# Mutating a minibinder against a bacterial cupin protein

The target is a bacterial cupin domain-containing protein, and the sequence used here may be just one domain of it.

Target sequence: MKLKGRSARVLAVIAGISFIPALAQNQSNHAESGHREIVLETAKSWNGTAYTHYPTGQPELTTIKLILAPHTALPWHTHPFPNSVYVLSGTLTLRDRDDGKTLVVHQGQAVGESVDVVHRGESGDEPTVLLITYAGTPGVPTSIPAKGEQAEY

The starting binder, a 90-residue miniprotein: GNVFDEMTPEELEEALEELEELIEELEEVLEEMEENGEDPKTINTVRALLEILEILYEHPGKPFVGNITREVFEYLIRMVKEIIEEARSQ

This is the structural model for those sequences.
């Protein structure tokens, strides 16, 4: 850490600014307790289909961490309710089976996933780590394999 | 399918021994990268690789190991070895 050289110059600037009247420092500011950034706010899935409703019955949130080895395609599947996919690490390519649409989601980004549409996620040259939250209900699986496919997880 | 389902018992034993060695080496590399404050994206990649190796080592006969094909497994091992070699060369 190059503290001494930079600290002397920074302290001189701060000392000049800190000479600003104490009255301004005594004014009550409701400082925010943290910084927020909207990572995802959507009423439709990444492929453009609008969400129509949440499931009926008791709500049940499920969050999973999903790890994909490089060069991996997950099985084709559907979700019966809305979910959010956040990319913690790597890159995720989403692919719609029926119309062939794709979307690349990078680290730090999130998307709303499809409901009742057959799709899959694919990793690239690096491992991919996802955090997925489902807005579901007890007794209903979060991921349903397409006919002939293995379970995604 | 799963690469381990294609292996003889002897091949599987050799693969697991190699995985154990790579896990130990990669743990050391990751620890050193964290102590040195290296790039967070790189650290996250190495951590993810370590987690994948640990899953493969602990659950070789299970279909839930992400459907790791032989090609993906070989790519994964090569990537891990290159990372370890680069870290050791410094």
């Amino acid at each position: 850490m190059k503290l001494k050289g930079r600290s002397a110059r920074v302290l001189a600037v701060i000392a000049g600014i800190s000479f600003i009247p104490a009255l301004a420092q005594n004014q009550s500011n409701h400082a925010e307790s943290g910084h927020r950034e909207i990572v995802l706010e959507t009423a439709k899935s990444w492929n453009g289909t609008a969400y129509t409703h949440y499931p009926t019955g008791q709500p049940e949130l499920t969050t999973i961490k999903l790890i994909l080895a490089p060069h991996t395609a997950l099985p084709w599947h559907t979700h019966p309710f809305p979910n959010s996919v956040y990319v913690l690490s790597g890159t995720l390519t989403l692919r719609d089976r029926d119309d062939g649409k794709t979307l690349v989601v990078h680290q730090g980004q999130a998307v709303g996933e499809s409901v009742d549409v057959v799709h899959r996620g694919e990793s690239g040259d690096e491992p991919t780590v996802l955090l997925i939250t489902y807005a579901g209900t007890p007794g209903v699986p979060t991921s349903i394999p397409a006919k002939g496919e293995q379970a995604e997880y | 399918g799963n690469v381990f389902d294609e292996m003889t018992p002897e091949e599987l034993e050799e693969a697991l021994e190699e995985l154990e060695e790579l896990i130990e080496e990669l743990e050391e590399v990751l620890e050193e990268m964290e102590e040195n404050g290296e790039d967070p994206k790189t650290i996250n990649t190495v951590r993810a690789l370590l987690e994948i190796l640990e899953i493969l080592y602990e659950h070789p006969g299970k279909p839930f190991v992400g459907n790791i094909t032989r090609e993906v497994f070989e790519y994964l091992i090569r990537m891990v070895k290159e990372i370890i070699e680069e870290a050791r060369s410094q």

The site spans a target strand carrying Lys65 and Ile67, the loop from Ala69 to His71, and another loop from Asp125 to Pro127. From the binder's second helix, Thr45, Ala48 and Leu49 gather around Pro127, while Glu51 and Ile52 meet the strand. The third helix brings Val72, Tyr75 and Leu76 against the Pro70–His71 turn.

All structures here are models, and every binding outcome is a computed prediction, not a measurement. Each mutant is made from the running best, initially the starting binder, and compared with it.

## L49M/I52V/Y75S

Computationally, the L49M/I52V/Y75S mutant binds far less well than the running best. The binder's Tyr75 lies against the target's Pro70, His71 and Asp125 and hydrogen-bonds to the Asp125 backbone, whereas serine holds none of these. Val52 trades target Ile67 for Pro127, and Met49 stays on Pro127.

The binder shifts, picking up target Gln107 and Pro75 but pulling its Thr45 and Ala48 off Pro127. The missing ring is a plausible cause, though the three mutations cannot be separated.

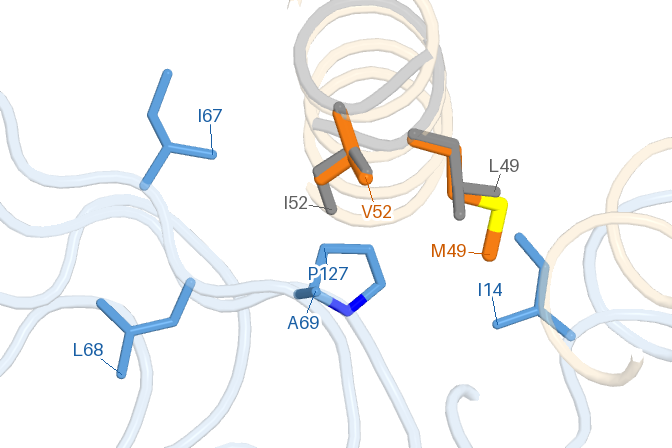
I52V and L49M near target Ile67, Ala69 and Pro127, with the old binder overlaid on the new pose, old side chains gray, new ones orange and target residues blue. The close-ups each come from a single predicted structure, whose polar contacts are dashed; only those that persist from model to model count as bonds in the text.

## E51V/Y75T

The E51V/Y75T change is predicted to hurt binding badly. The model no longer places the binder with confidence. Valine cannot make the binder's Glu51 salt bridge to target Lys65, and threonine lacks the reach of Tyr75, so either loss could matter.

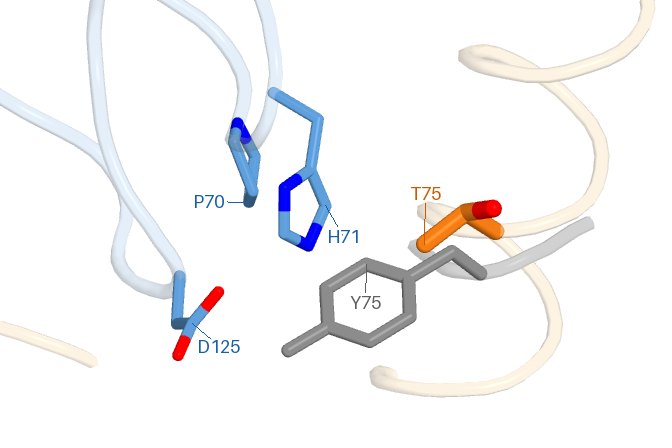
Y75T beside target Pro70, His71 and Asp125.

## N67S/Y75A

One would expect the N67S/Y75A mutant to bind much more weakly than the running best. Its docking is uncertain too. The binder's Asn67 sits in a loop with no lasting target contact, so suspicion falls on trimming Tyr75 to a methyl group, although a loop effect remains possible.

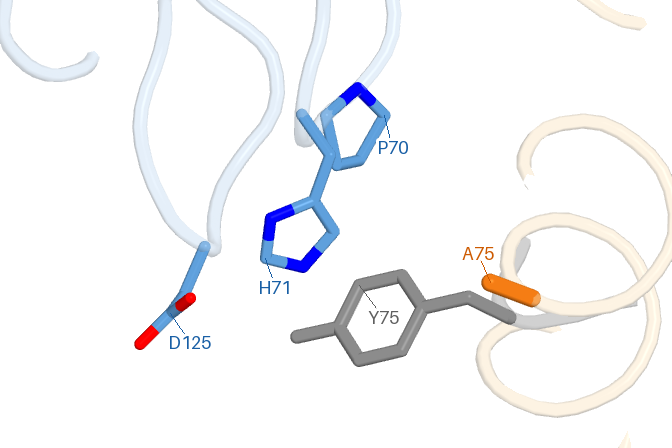
Y75A with target Pro70, His71 and Asp125.

## I52M

In the calculations, the binder carrying I52M compares unfavorably with the running best. Its Ile52 rests on target Ile67 and Ala69, but methionine keeps only Ala69. The pose moves, binder Thr45 and Ala48 leave Pro127, and Val72 slides from target His71 to Pro70. Both side chains are hydrophobic, so isoleucine's branched shape probably matters.

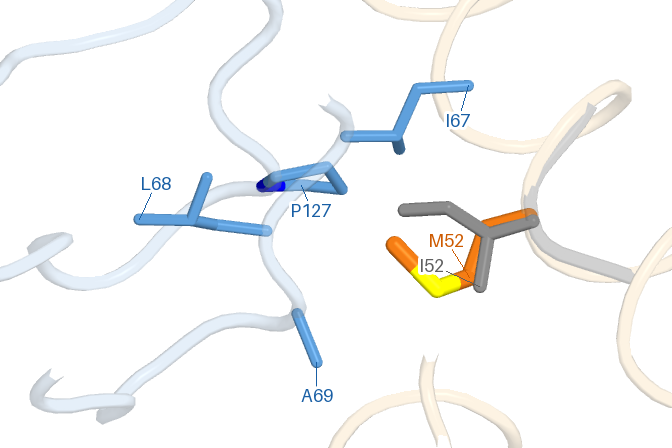
I52M near target Ile67, Ala69 and Pro127, with the old binder laid onto the new pose.

## L49F

The L49F change is roughly neutral for predicted binding. Phenylalanine covers target Pro127 as leucine does, although the binder shifts and its Thr45 loses that proline. There appears to be room for a ring but no reward for it, and Leu49 stays.

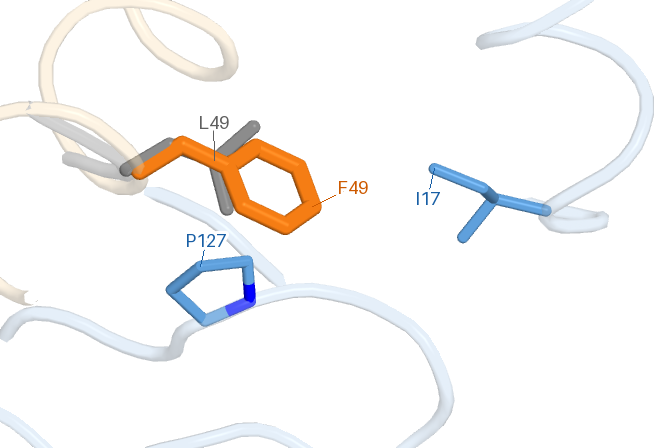
L49F with target Ile17 and Pro127, the old binder superimposed on the new pose.

## K41Y/V72L/Y75H

The K41Y/V72L/Y75H mutant should, by prediction, bind much more weakly than the running best. No reliable binding mode emerges. The binder's Lys41 only grazes target Gln107 and Glu126, while Val72 and Tyr75 both lean on His71. Reshaping those two together may disturb the fit around that histidine.

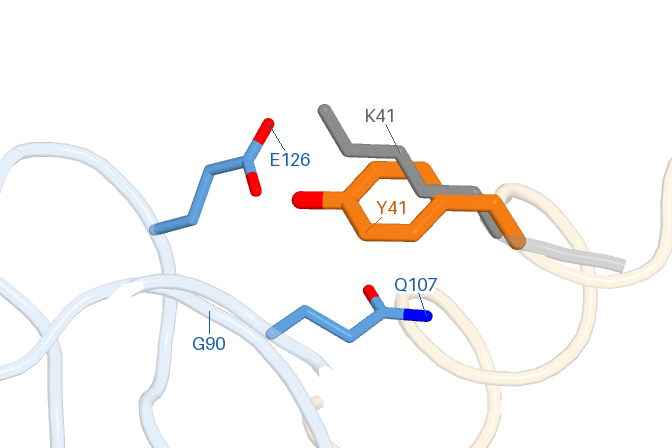
K41Y near target Gln107 and Glu126, with the mutant laid onto the earlier pose.

## I52E/V72N/L76V

Computationally, I52E/V72N/L76V falls far short of the running best. The binder's position is again unresolved. Glutamate puts a charge where Ile52 meets the nonpolar target Ile67 and Ala69, asparagine replaces the valine on His71, and Val76 has less reach toward Pro70 than leucine. Any of these could contribute.

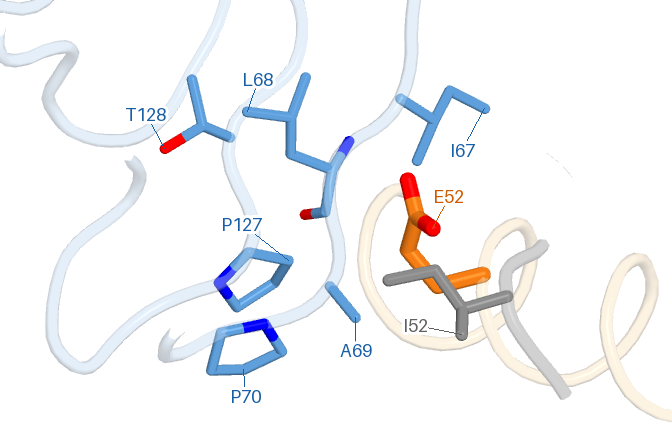
I52E near target Ile67, Ala69 and Pro127, with the mutant overlaid on the earlier pose.

## A48V/L49V/Y75H

The A48V/L49V/Y75H change hurts predicted binding. Both valines touch target Pro127, Val48 also reaches Val129, and binder Asn44 gains a hydrogen bond to target Ser89. His75 stays against Pro70 and His71 and hydrogen-bonds to the latter, but loses Asp125. The additions apparently fail to repay what the tyrosine or leucine provides.

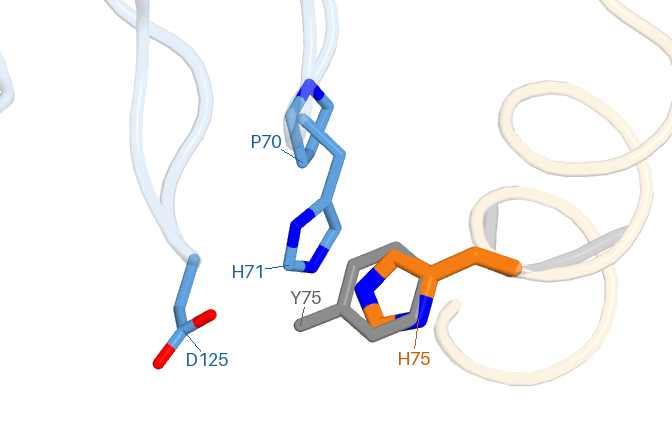
Y75H with target Pro70, His71 and Asp125, the old binder placed on the new pose.

## V72I

One would expect the V72I mutant to bind about as tightly as the running best. Isoleucine sits on target His71 just as valine does, and its extra carbon finds no new partner. The starting binder remains the running best.

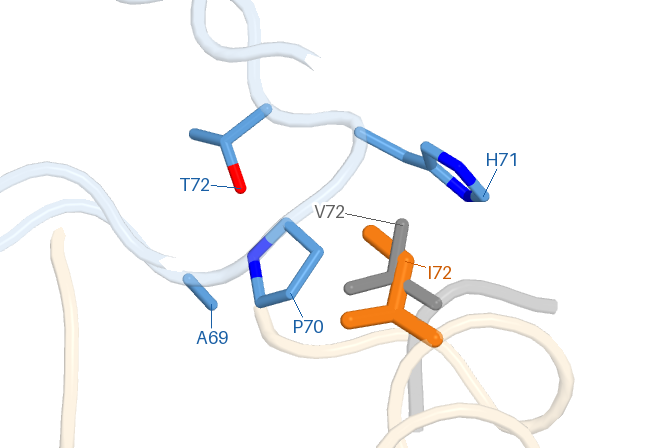
V72I beside the target loop from Ala69 to Thr72.

## K41D/H59N

In the model, the binder carrying K41D/H59N compares favorably with the running best. Where Lys41 merely brushes the target, Asp41 hydrogen-bonds to Gln107, whose amide is a natural donor for a carboxylate. Binder loop position 59 has no stable target contact with either side chain. The new bond is the likelier explanation, but it is not tested alone, and both mutations carry forward.

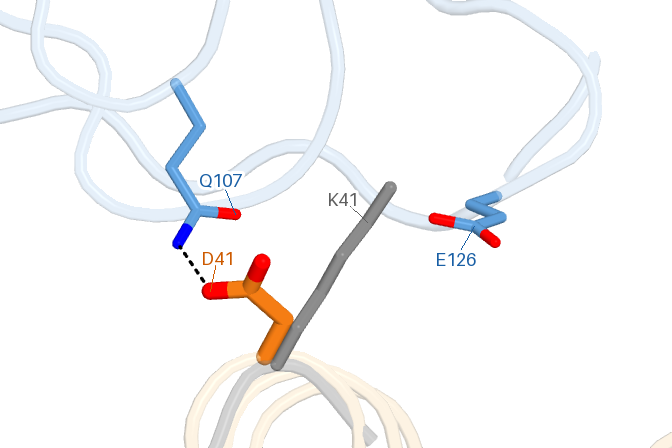
K41D with target Gln107 and Glu126.

## A48G/V65I

The A48G/V65I change is computed to hurt binding severely. The model cannot settle on a pose. Glycine removes the methyl group that the binder's Ala48 sets against target Pro127 and may loosen the helix. Isoleucine enlarges Val65, a binder loop residue resting on target Leu66 in the running best, so crowding is also possible.

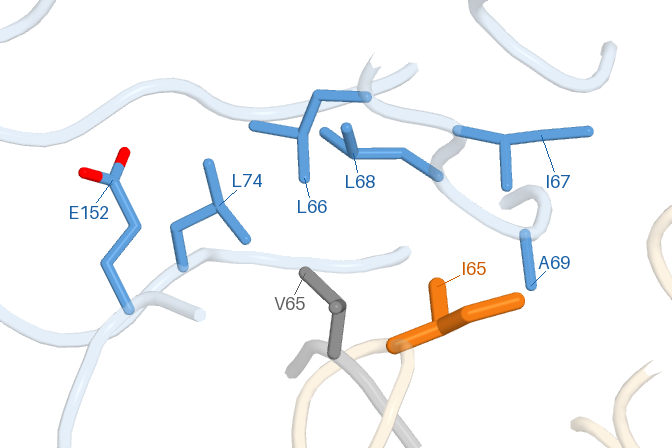
V65I near target Leu66, Ile67 and Leu68, with the mutant laid onto the earlier pose.

## T45I

The T45I mutant is expected to bind more weakly than the running best. Isoleucine keeps threonine's contact with target Pro127 and adds Glu126, so the contacts alone do not explain the drop. A greasy group may be a poor neighbor for that charged residue.

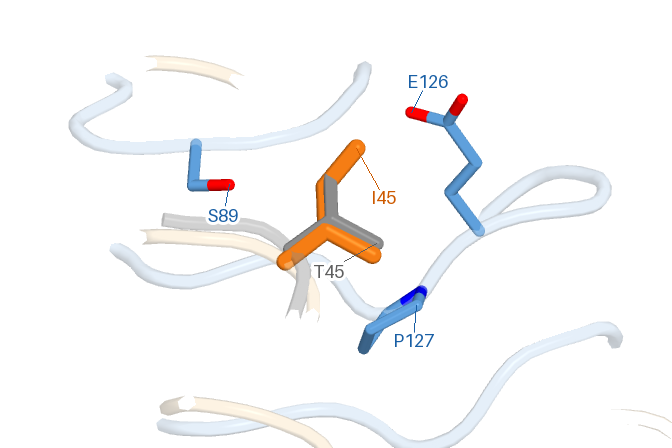
T45I with target Ser89, Glu126 and Pro127.

## Y75T

Computationally, the binder carrying Y75T does far worse than the running best. Threonine only skims target His71, giving up Pro70, Asp125 and the backbone hydrogen bond. With no other mutation present, this shows that losing the tyrosine is enough for a large predicted penalty, probably because a short side chain cannot span both target loops.

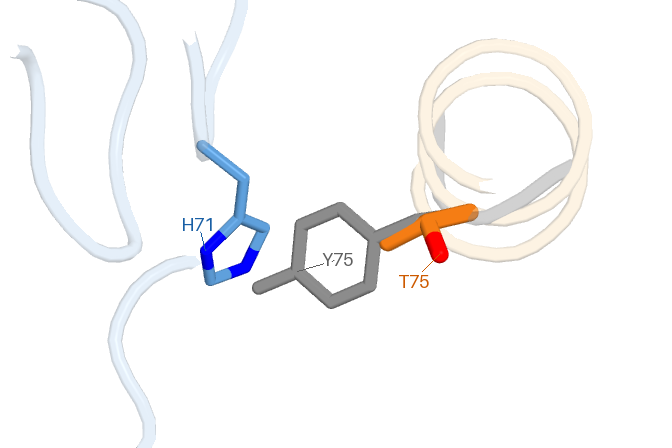
Y75T beside target His71, with the old binder overlaid on the new pose.

## V72Q

The V72Q change helps predicted binding. Glutamine preserves valine's packing on target His71 and adds hydrogen bonds to the Pro70 and His71 backbone and to Thr72. This loop seems to offer polar partners that a long amide can satisfy and that valine and isoleucine cannot. Gln72 joins the running best.

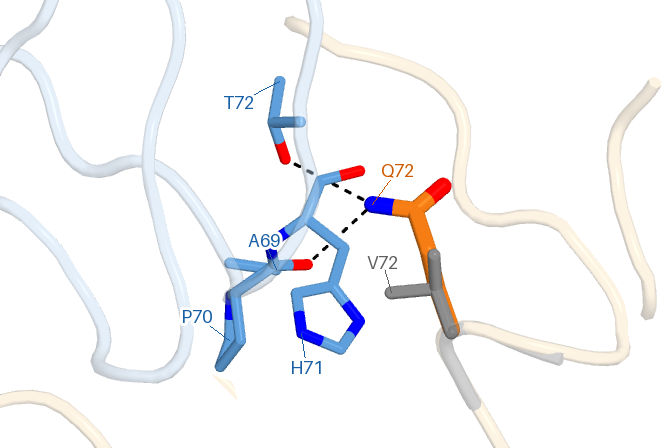
V72Q along target Ala69 to Thr72, with the old binder laid onto the new pose.

## E51N/Q72M/Q90R

One would expect the E51N/Q72M/Q90R mutant to bind far more weakly than the running best. Its placement on the target is doubtful. Asparagine lacks the charge for the salt bridge to target Lys65, and methionine, though similar in length to glutamine, cannot reproduce its hydrogen bonds. The binder's terminal Gln90 has no persistent contact, making the other two mutations likelier causes.

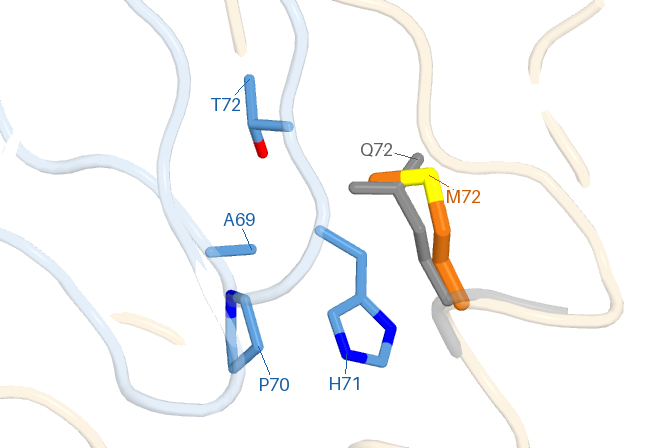
Q72M beside target Ala69 to Thr72, with the mutant superimposed on the earlier pose.

## Y75H

In the calculations, Y75H compares very unfavorably with the running best. Histidine still touches target Pro70 and His71 and even keeps the hydrogen bond to the Asp125 backbone, but it no longer packs against Asp125, and the pose shifts. A ring and a donor are apparently not enough, so tyrosine's length and broader face may be what count.

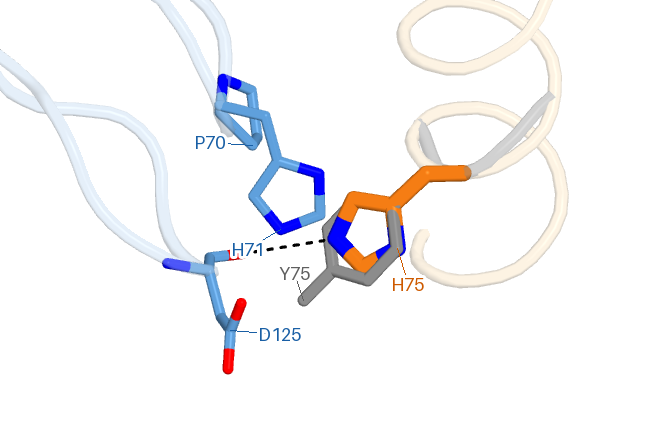
Y75H with target Pro70, His71 and Asp125, the old binder overlaid on the new pose.

## N44S/R47E/G66M

The N44S/R47E/G66M change is predicted to help binding. The binder's Asn44 only lightly meets target Leu88, Ser89 and Gln107, whereas Ser44 forms a backbone hydrogen bond with Ser89 in a shifted pose. Met66 brushes target Ile67, and position 47 makes no steady contact before or after. The smaller serine may let the helix settle differently, but the credit cannot be divided, and all three are kept.

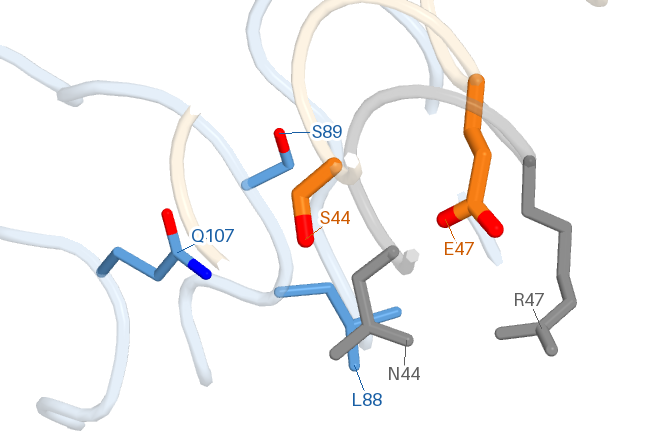
N44S and R47E with target Leu88, Ser89 and Gln107.

## The resulting binder

The best design overall carries K41D/N44S/R47E/H59N/G66M/V72Q. It is predicted to bind far better than the starting binder, with a confidently modeled interface in which its unchanged Met79 also rests on target Glu126.

Final sequence: GNVFDEMTPEELEEALEELEELIEELEEVLEEMEENGEDPDTISTVEALLEILEILYENPGKPFVMNITREQFEYLIRMVKEIIEEARSQ

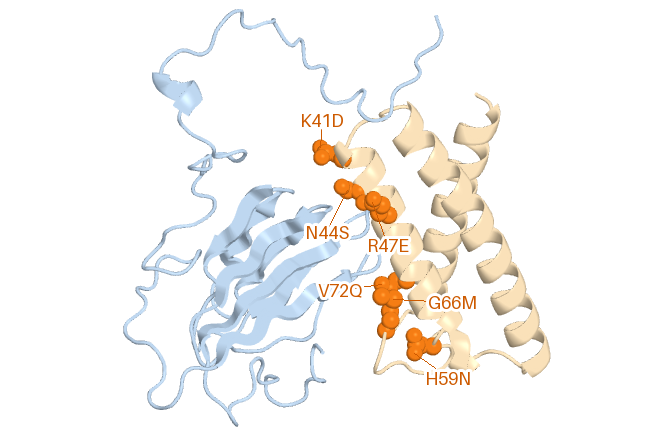
The final complex, with the target pale blue, the binder pale orange and side chains that differ from the start as orange spheres.

## What this target wants

The predictions favor tyrosine at binder position 75, spanning the target's Pro70–His71 turn and Asp125. Every mutant that replaces it fares worse, including threonine and histidine on their own. Nearby, position 72 does best with glutamine, which both packs and hydrogen-bonds.

On the second helix, they favor branched, hydrophobic Ile52 against target Ile67 and Ala69, with Thr45, Ala48 and Leu49 around Pro127. Position 49 tolerates phenylalanine, but Met52 and Ile45 are best avoided. Glu51 looks worth keeping for its salt bridge to target Lys65, although it is only ever replaced alongside other residues.

At the rim, the models lean toward short polar residues, with Asp41 facing target Gln107 and Ser44 facing Ser89, though neither is tested alone. Overall, the predicted gains come with new hydrogen bonds around a preserved hydrophobic patch, while simply adding nonpolar bulk at positions 45, 49 or 72 brings no benefit.